# A nanobody against a MarR family regulator

The target is a MarR family transcriptional regulator from an unclassified Limnohabitans, possibly a single domain of the protein. The site combines helical surface with short strands and neighboring loops.

Target sequence: MHFGMVVQVAKAHGHVTRHALCEMFGLSQVESSQLIREVIQRHPELFSWDASTGAHRAELTALQKIEASLQLAPKAA

Starting nanobody: QVQLVESGGGLVQAGASLRLSCAASGSISIDDADAVGWYRQAPGKQRELVAAIDNDTGETNYADSVKGRFTISRDRAKNMVYLQMNSLKPEDTAVYYCNFKVIRFDILEHSWGQGTQVTVSS

Predicted complex (target, then binder):
């Protein structure tokens, strides 16, 4: 659930921020901060923190590859 | 809109420690910032990033020249940011500035304090 929201923000903006999560999904600041922390802790190699801007930039190619592998299609029933 | 006030600077000998404090007040709190940090500027040089901490993850970044000697921290309840400076060297002599970063959409907004002088004698 939470990973998909971050992926959508990353695709739209190239980075993930609290403000974007608030605007796109109606999350509170606290919820957005918690989501960012959880996703980045689980997948630290997919994001780089830019200390000069404060943004968590997404590596979109790597993120899309990981997203595909985590969302392995279920076998046809 | 936000007032940032640095304190704790002074004149010290090489090898000494100092702890800088930054008090935030006004319309924005430390919790509203995406990142907080410390910059410094020596006479005739450009302002440089010294340390920063991300308010979402707690991830930190330090200039190579201060790694292992300086530690950034924050106290959200007191609305304070700190810089612990150990093993100070004469090249650390500068005015130190507290900095808050807020990202709204794709716009980065900075808030700066007026600075506190740190002078390290040999």
């Amino acid at each position: 659930m939470h990973f998909g929201m971050v992926v959508q923000v990353a695709k739209a903006h190239g980075h993930v921020t609290r403000h974007a999560l608030c605007e796109m999904f109606g999350l509170s600041q606290v919820e957005s901060s918690q989501l960012i922390r959880e996703v980045i802790q689980r997948h630290p190699e997919l994001f780089s923190w830019d200390a000069s801007t404060g943004a968590h930039r997404a590596e979109l190619t790597a993120l899309q590859k990981i997203e595909a592998s985590l969302q392995l299609a279920p076998k046809a029933a | 809109q936000v007032q940032l006030v640095e304190s704790g600077g002074g004149l010290v000998q090489a090898g000494a420690s100092l702890r800088l404090s930054c008090a935030a007040s006004g319309s924005i709190s430390i919790d509203d910032a995406d990142a907080v940090g410390w910059y410094r500027q020596a006479p005739g040089k450009q302002r440089e990033l010294v340390a920063a901490i991300d308010n979402d993850t707690g991830e930190t970044n330090y200039a190579d020249s201060v790694k292992g000697r300086f530690t950034i921290s924050r106290d959200r309840a007191k609305n304070m940011v700190y810089l612990q400076m150990n093993s100070l060297k004469p090249e650390d002599t500068a005015v130190y500035y507290c900095n808050f970063k807020v990202i709204r959409f794709d716009i980065l907004e900075h808030s700066w304090g007026q600075g506190t002088q740190v002078t390290v004698s040999s």

Every structure and binding effect here is a computer prediction, not a measurement. Residues are numbered sequentially along each chain, without an antibody numbering scheme. Each step makes one or two swaps in the best design so far and is compared with that design.

## CDR1, CDR2 and CDR3 around the site

Step 1. Binder D32, in CDR1, only grazes target R18. What does D32N do?

Result: Predicted binding is essentially unchanged, and D32 stays. Asparagine also just brushes R18, so the charge here seems to matter little.

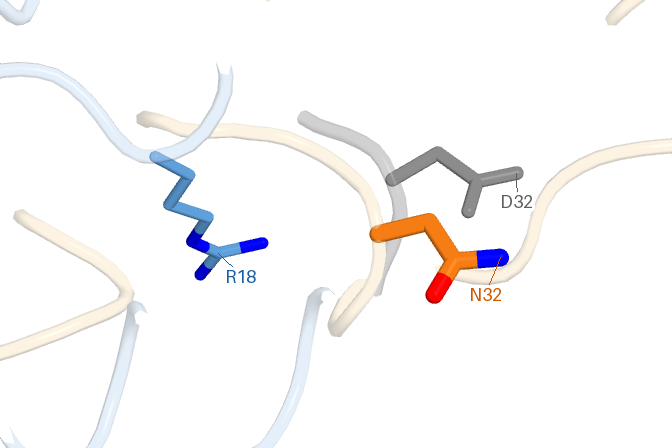
D32N beside target R18, with the old side chain gray, the new one orange and target residues blue. Here and below, any dashes link polar atoms that lie close in one sampled model; the text goes by what most predictions agree on, which may be fewer bonds.

Step 2. Binder N55, in CDR2, has marginal contact with target R18 and S33. How does N55M fare?

Result: It ranks higher and is carried forward. Methionine is just as peripheral, so the contacts do not explain the gain.

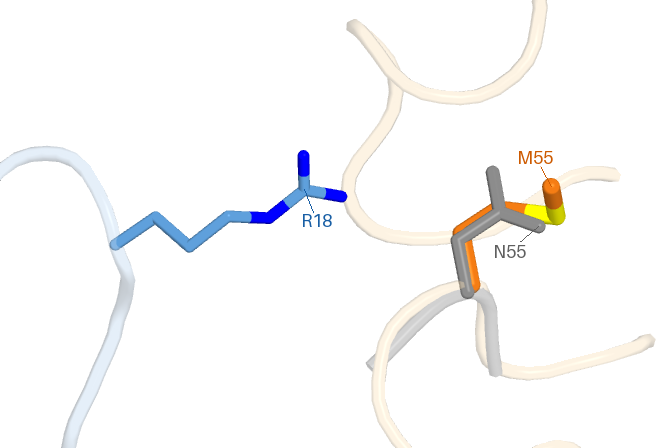
N55M beside target R18.

Step 3. Binder D31, in CDR1, has a backbone hydrogen bond with target R18, while L108, in CDR3, rests on target T53. What follows from D31E/L108F?

Result: Predicted binding is improved, and both swaps are kept. E31 retains the backbone bond, and F108 reaches target H15 as well as T53. Binder K101 gains a hydrogen bond to the backbone of target S52. Binder F105 now touches target H13 and forms a backbone bond with H15, which loses its bond to binder D106. The larger ring may fill the space better, but this step cannot separate the two swaps.

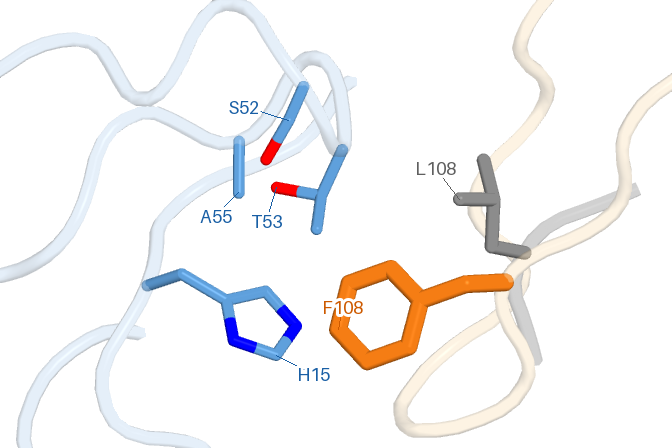
L108F among target H15, S52, T53 and A55.

## The target's strands and their connecting loop

Step 4. In CDR2, binder D54 touches and hydrogen-bonds to target W49 and H56, and binder E59 lies against W49. What happens with D54H/E59V?

Result: The design ranks far lower and is dropped. It has no reliable modelled pose. Histidine may crowd the target's rings, though either swap could be responsible.

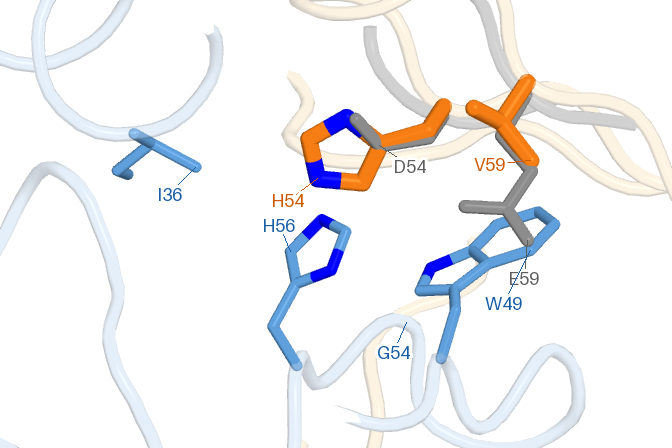
D54H/E59V laid onto the earlier design's pose, with target I36, W49, G54 and H56.

Step 5. Binder I103, in CDR3, sits against target T17, G54 and A55, while binder D54 meets target W49 and H56. How does D54E/I103E compare?

Result: It is expected to be a much weaker binder and is set aside, with no dependable pose. Burying a charge at 103 or lengthening the side chain at 54 could each be costly.

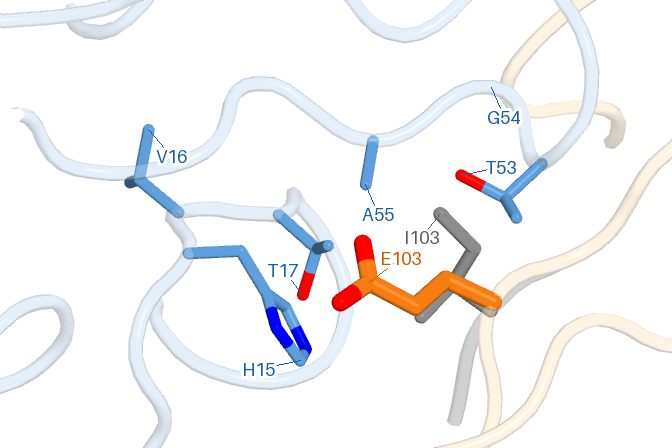
I103E laid onto the earlier design's pose, near target T17, G54 and A55.

Step 6. Binder K101, in CDR3, lies along target S52 and T53 and hydrogen-bonds to the S52 backbone. What is the effect of K101L?

Result: Predicted binding is sharply reduced, so K101 stays. The variant cannot be placed with confidence. Leucine's side chain is shorter and cannot donate a hydrogen bond, which may explain the loss.

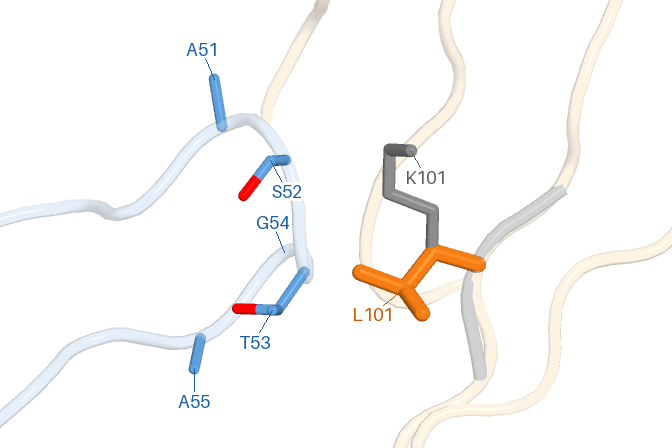
K101L laid onto the earlier design's pose, beside target A51 through A55.

## CDR3 and the histidine-rich surface

Step 7. Binder F105 nestles among target H13, H19, A20, E23 and M24, with a backbone hydrogen bond to target H15. What does F105Y do?

Result: It ranks about the same, and F105 is retained. Tyrosine makes the same contacts, so its hydroxyl appears to add little.

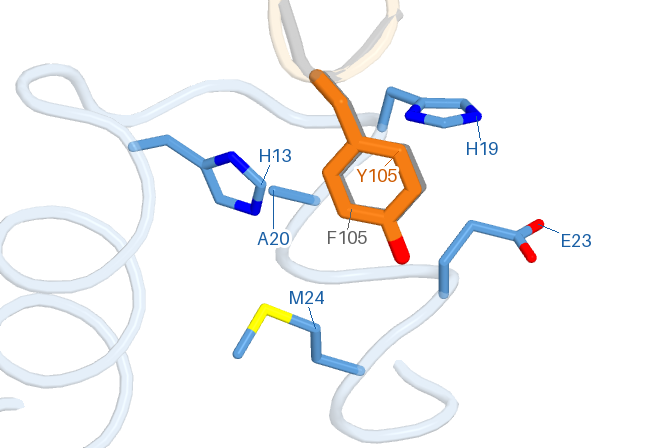
F105Y among target H13, H19, A20, E23 and M24.

Step 8. Binder F105 still covers that helical patch. What about F105P?

Result: The modelled interaction gets much weaker, and the swap is discarded. Proline loses target H19 and M24, and the backbone bond moves from target H15 to H13. Distant contacts shift too, with binder D34 losing a salt bridge to target R18. Removing the ring and constraining the backbone probably both contribute.

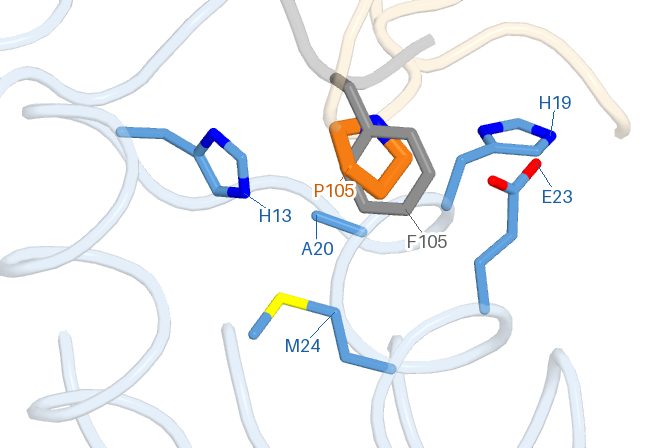
F105P with target H13, H19, A20, E23 and M24.

Step 9. Binder F108 spans target H15 and T53. What happens when F108L restores leucine while binder E31 remains?

Result: The design ranks lower, so F108 stays. Leucine reaches only T53, binder K101 loses its bond to target S52, and binder F105 leaves target M24. This isolates a predicted benefit of the ring, which may steady neighboring CDR3 contacts.

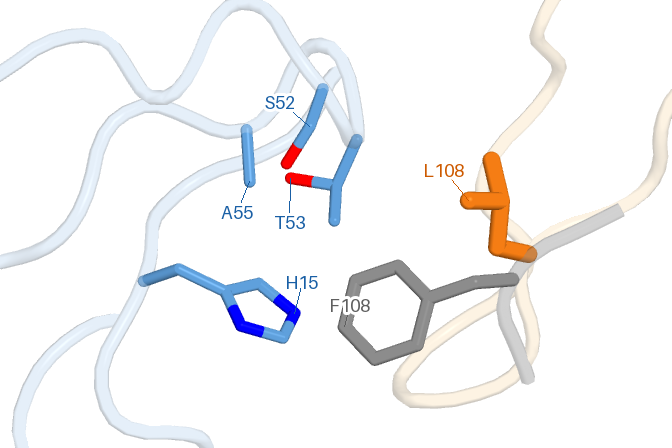
F108L among target H15, S52, T53 and A55.

Step 10. Binder R104 leans on target H19. How does R104Q fare?

Result: The swap is expected to hurt greatly and is not kept. Glutamine still touches H19, although binder A52 loses contact with target W49. Arginine's charge or length may matter, but the contacts do not account for so large a drop.

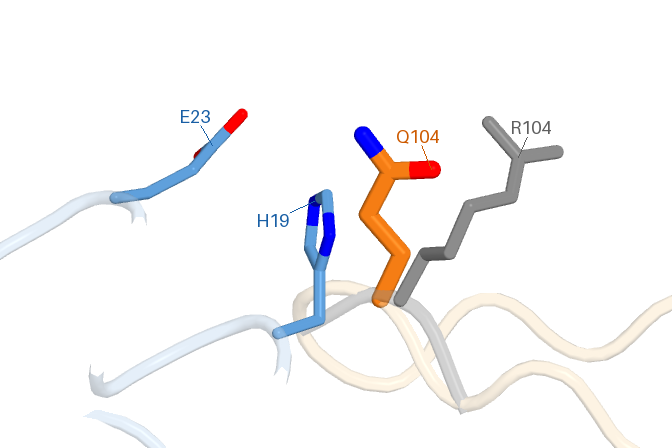
R104Q near target H19 and E23.

Step 11. Binder I103 fits against target T17, G54 and A55. What does I103W bring?

Result: Predicted binding is greatly reduced, and I103 stays. Tryptophan touches target H15, T17, T53 and A55 and makes hydrogen bonds involving backbone atoms with target H19 and T53. New bonds also appear in CDR1, but binder D34 loses its salt bridge, and binder A52 and R104 part from target W49 and H19, respectively. The bulky ring probably shifts the whole nanobody, so added local contacts need not mean a better fit.

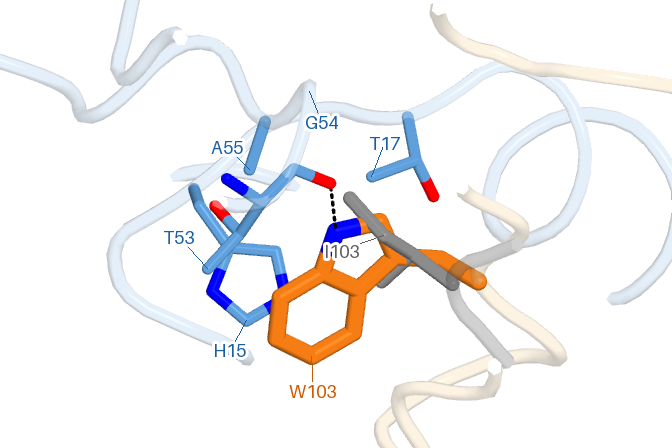
I103W among target H15, T17, T53, G54 and A55.

## The W49 face and the surrounding CDR contacts

Step 12. Binder D54 contacts target W49 and H56, hydrogen-bonding to both. What follows from D54S?

Result: The modelled interaction gets stronger, and this becomes the best design so far. Serine rests against W49 with neither hydrogen bond. A small, neutral residue may fit more easily and cost less to remove from water. That would agree with steps 4 and 5, although those larger replacements came with other swaps.

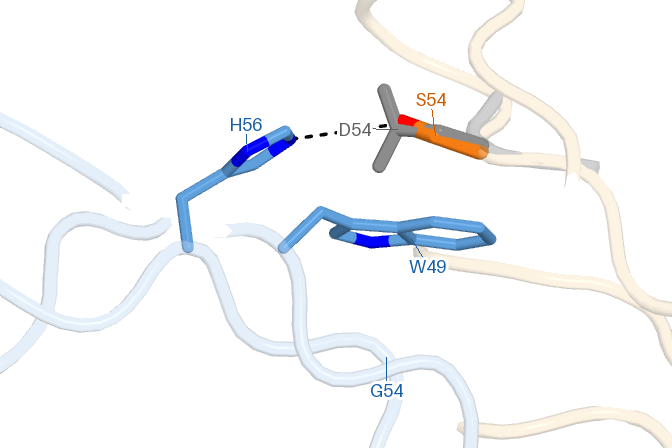
D54S beside target W49, G54 and H56.

Step 13. Binder F108 still touches target H15 and T53. With binder S54 in place, how does F108L compare?

Result: Predicted binding is reduced, and F108 is retained. Leucine again misses H15, and binder K101 again loses its bond to target S52. Other contacts rearrange, and binder D34 loses its salt bridge. The repeated pattern suggests that the ring helps position K101.

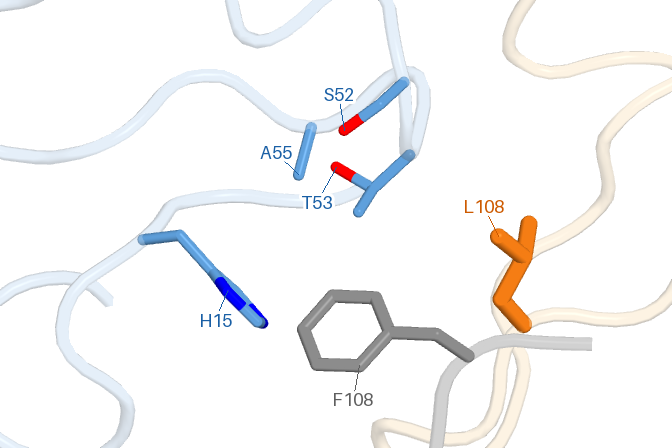
F108L with target H15, S52, T53 and A55.

Step 14. Binder A52, in CDR2, sits against target W49. What does A52Y do?

Result: The variant ranks far lower and is dropped. No trustworthy pose emerges, plausibly because a space suited to a methyl group cannot hold tyrosine.

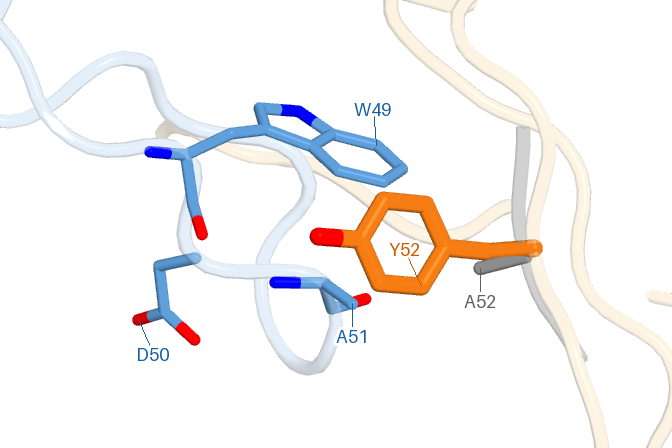
A52Y laid onto the earlier design's pose, near target W49, D50 and A51.

Step 15. Binder F105 contacts target H13, H19, A20, E23 and M24. How does F105Y fare alongside binder S54?

Result: Predicted binding is about the same, so F105 stays. The packing and the backbone bond with target H15 persist, suggesting that either ring serves.

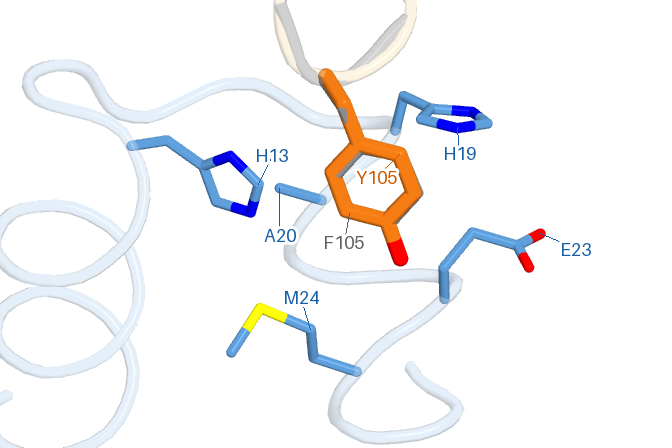
F105Y against target H13, H19, A20, E23 and M24.

Step 16. Binder D34, in CDR1, forms a salt bridge with target R18, while binder K101 touches target T53 and bonds to the S52 backbone. What happens with D34S/K101N?

Result: The pair is expected to hurt and is not kept. S34 only skims target T17 and G54. N101 keeps the hydrogen bond and T53 contact but no longer packs against S52. Among other shifts, binder E31 takes up a salt bridge with R18, while binder A52 and D56 lose target W49 and S33, respectively. The new contacts apparently fall short of compensating, but neither swap can be blamed alone.

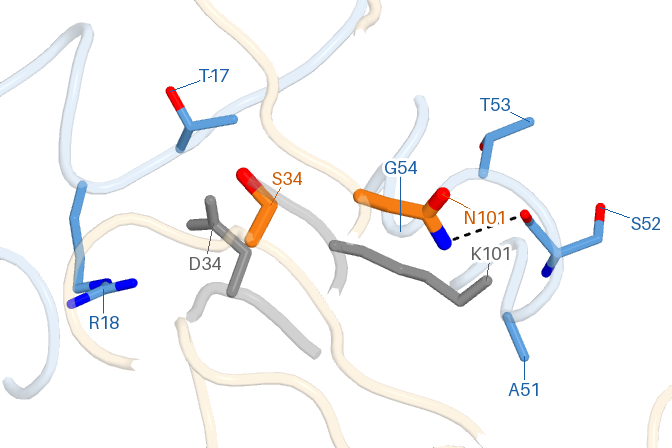
D34S/K101N with target T17, R18, S52, T53 and G54.

## The whole interface

The best design overall carries D31E/D54S/N55M/L108F. It ranks far higher than the start, and its interface is predicted with confidence.

Final nanobody: QVQLVESGGGLVQAGASLRLSCAASGSISIEDADAVGWYRQAPGKQRELVAAISMDTGETNYADSVKGRFTISRDRAKNMVYLQMNSLKPEDTAVYYCNFKVIRFDIFEHSWGQGTQVTVSS

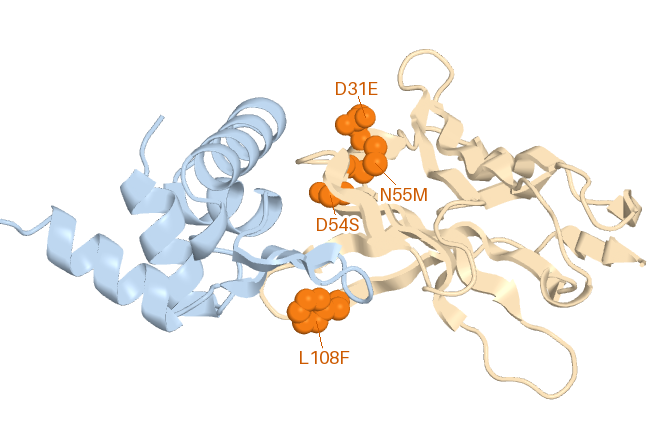
The final complex, with the target pale blue, the binder pale orange and side chains that differ from the start as orange spheres.

In the binder's CDR3, the predictions favor phenylalanine or tyrosine at 105 against the helical patch, and phenylalanine at 108 across target H15 and T53. They also favor a moderately sized hydrophobic isoleucine at 103, arginine at 104, and lysine at 101 reaching the backbone of target S52.

Against target W49, small side chains are preferred: alanine at binder position 52 and serine at 54. Target R18 pairs with the binder's acidic D34 and D56, although neither was swapped alone. Methionine at binder position 55 is favored for unclear reasons, and E31 has no established benefit of its own.

The predictions argue against bulky rings at binder positions 52 and 103, proline at 105, leucine at 101 or 108, and glutamine at 104.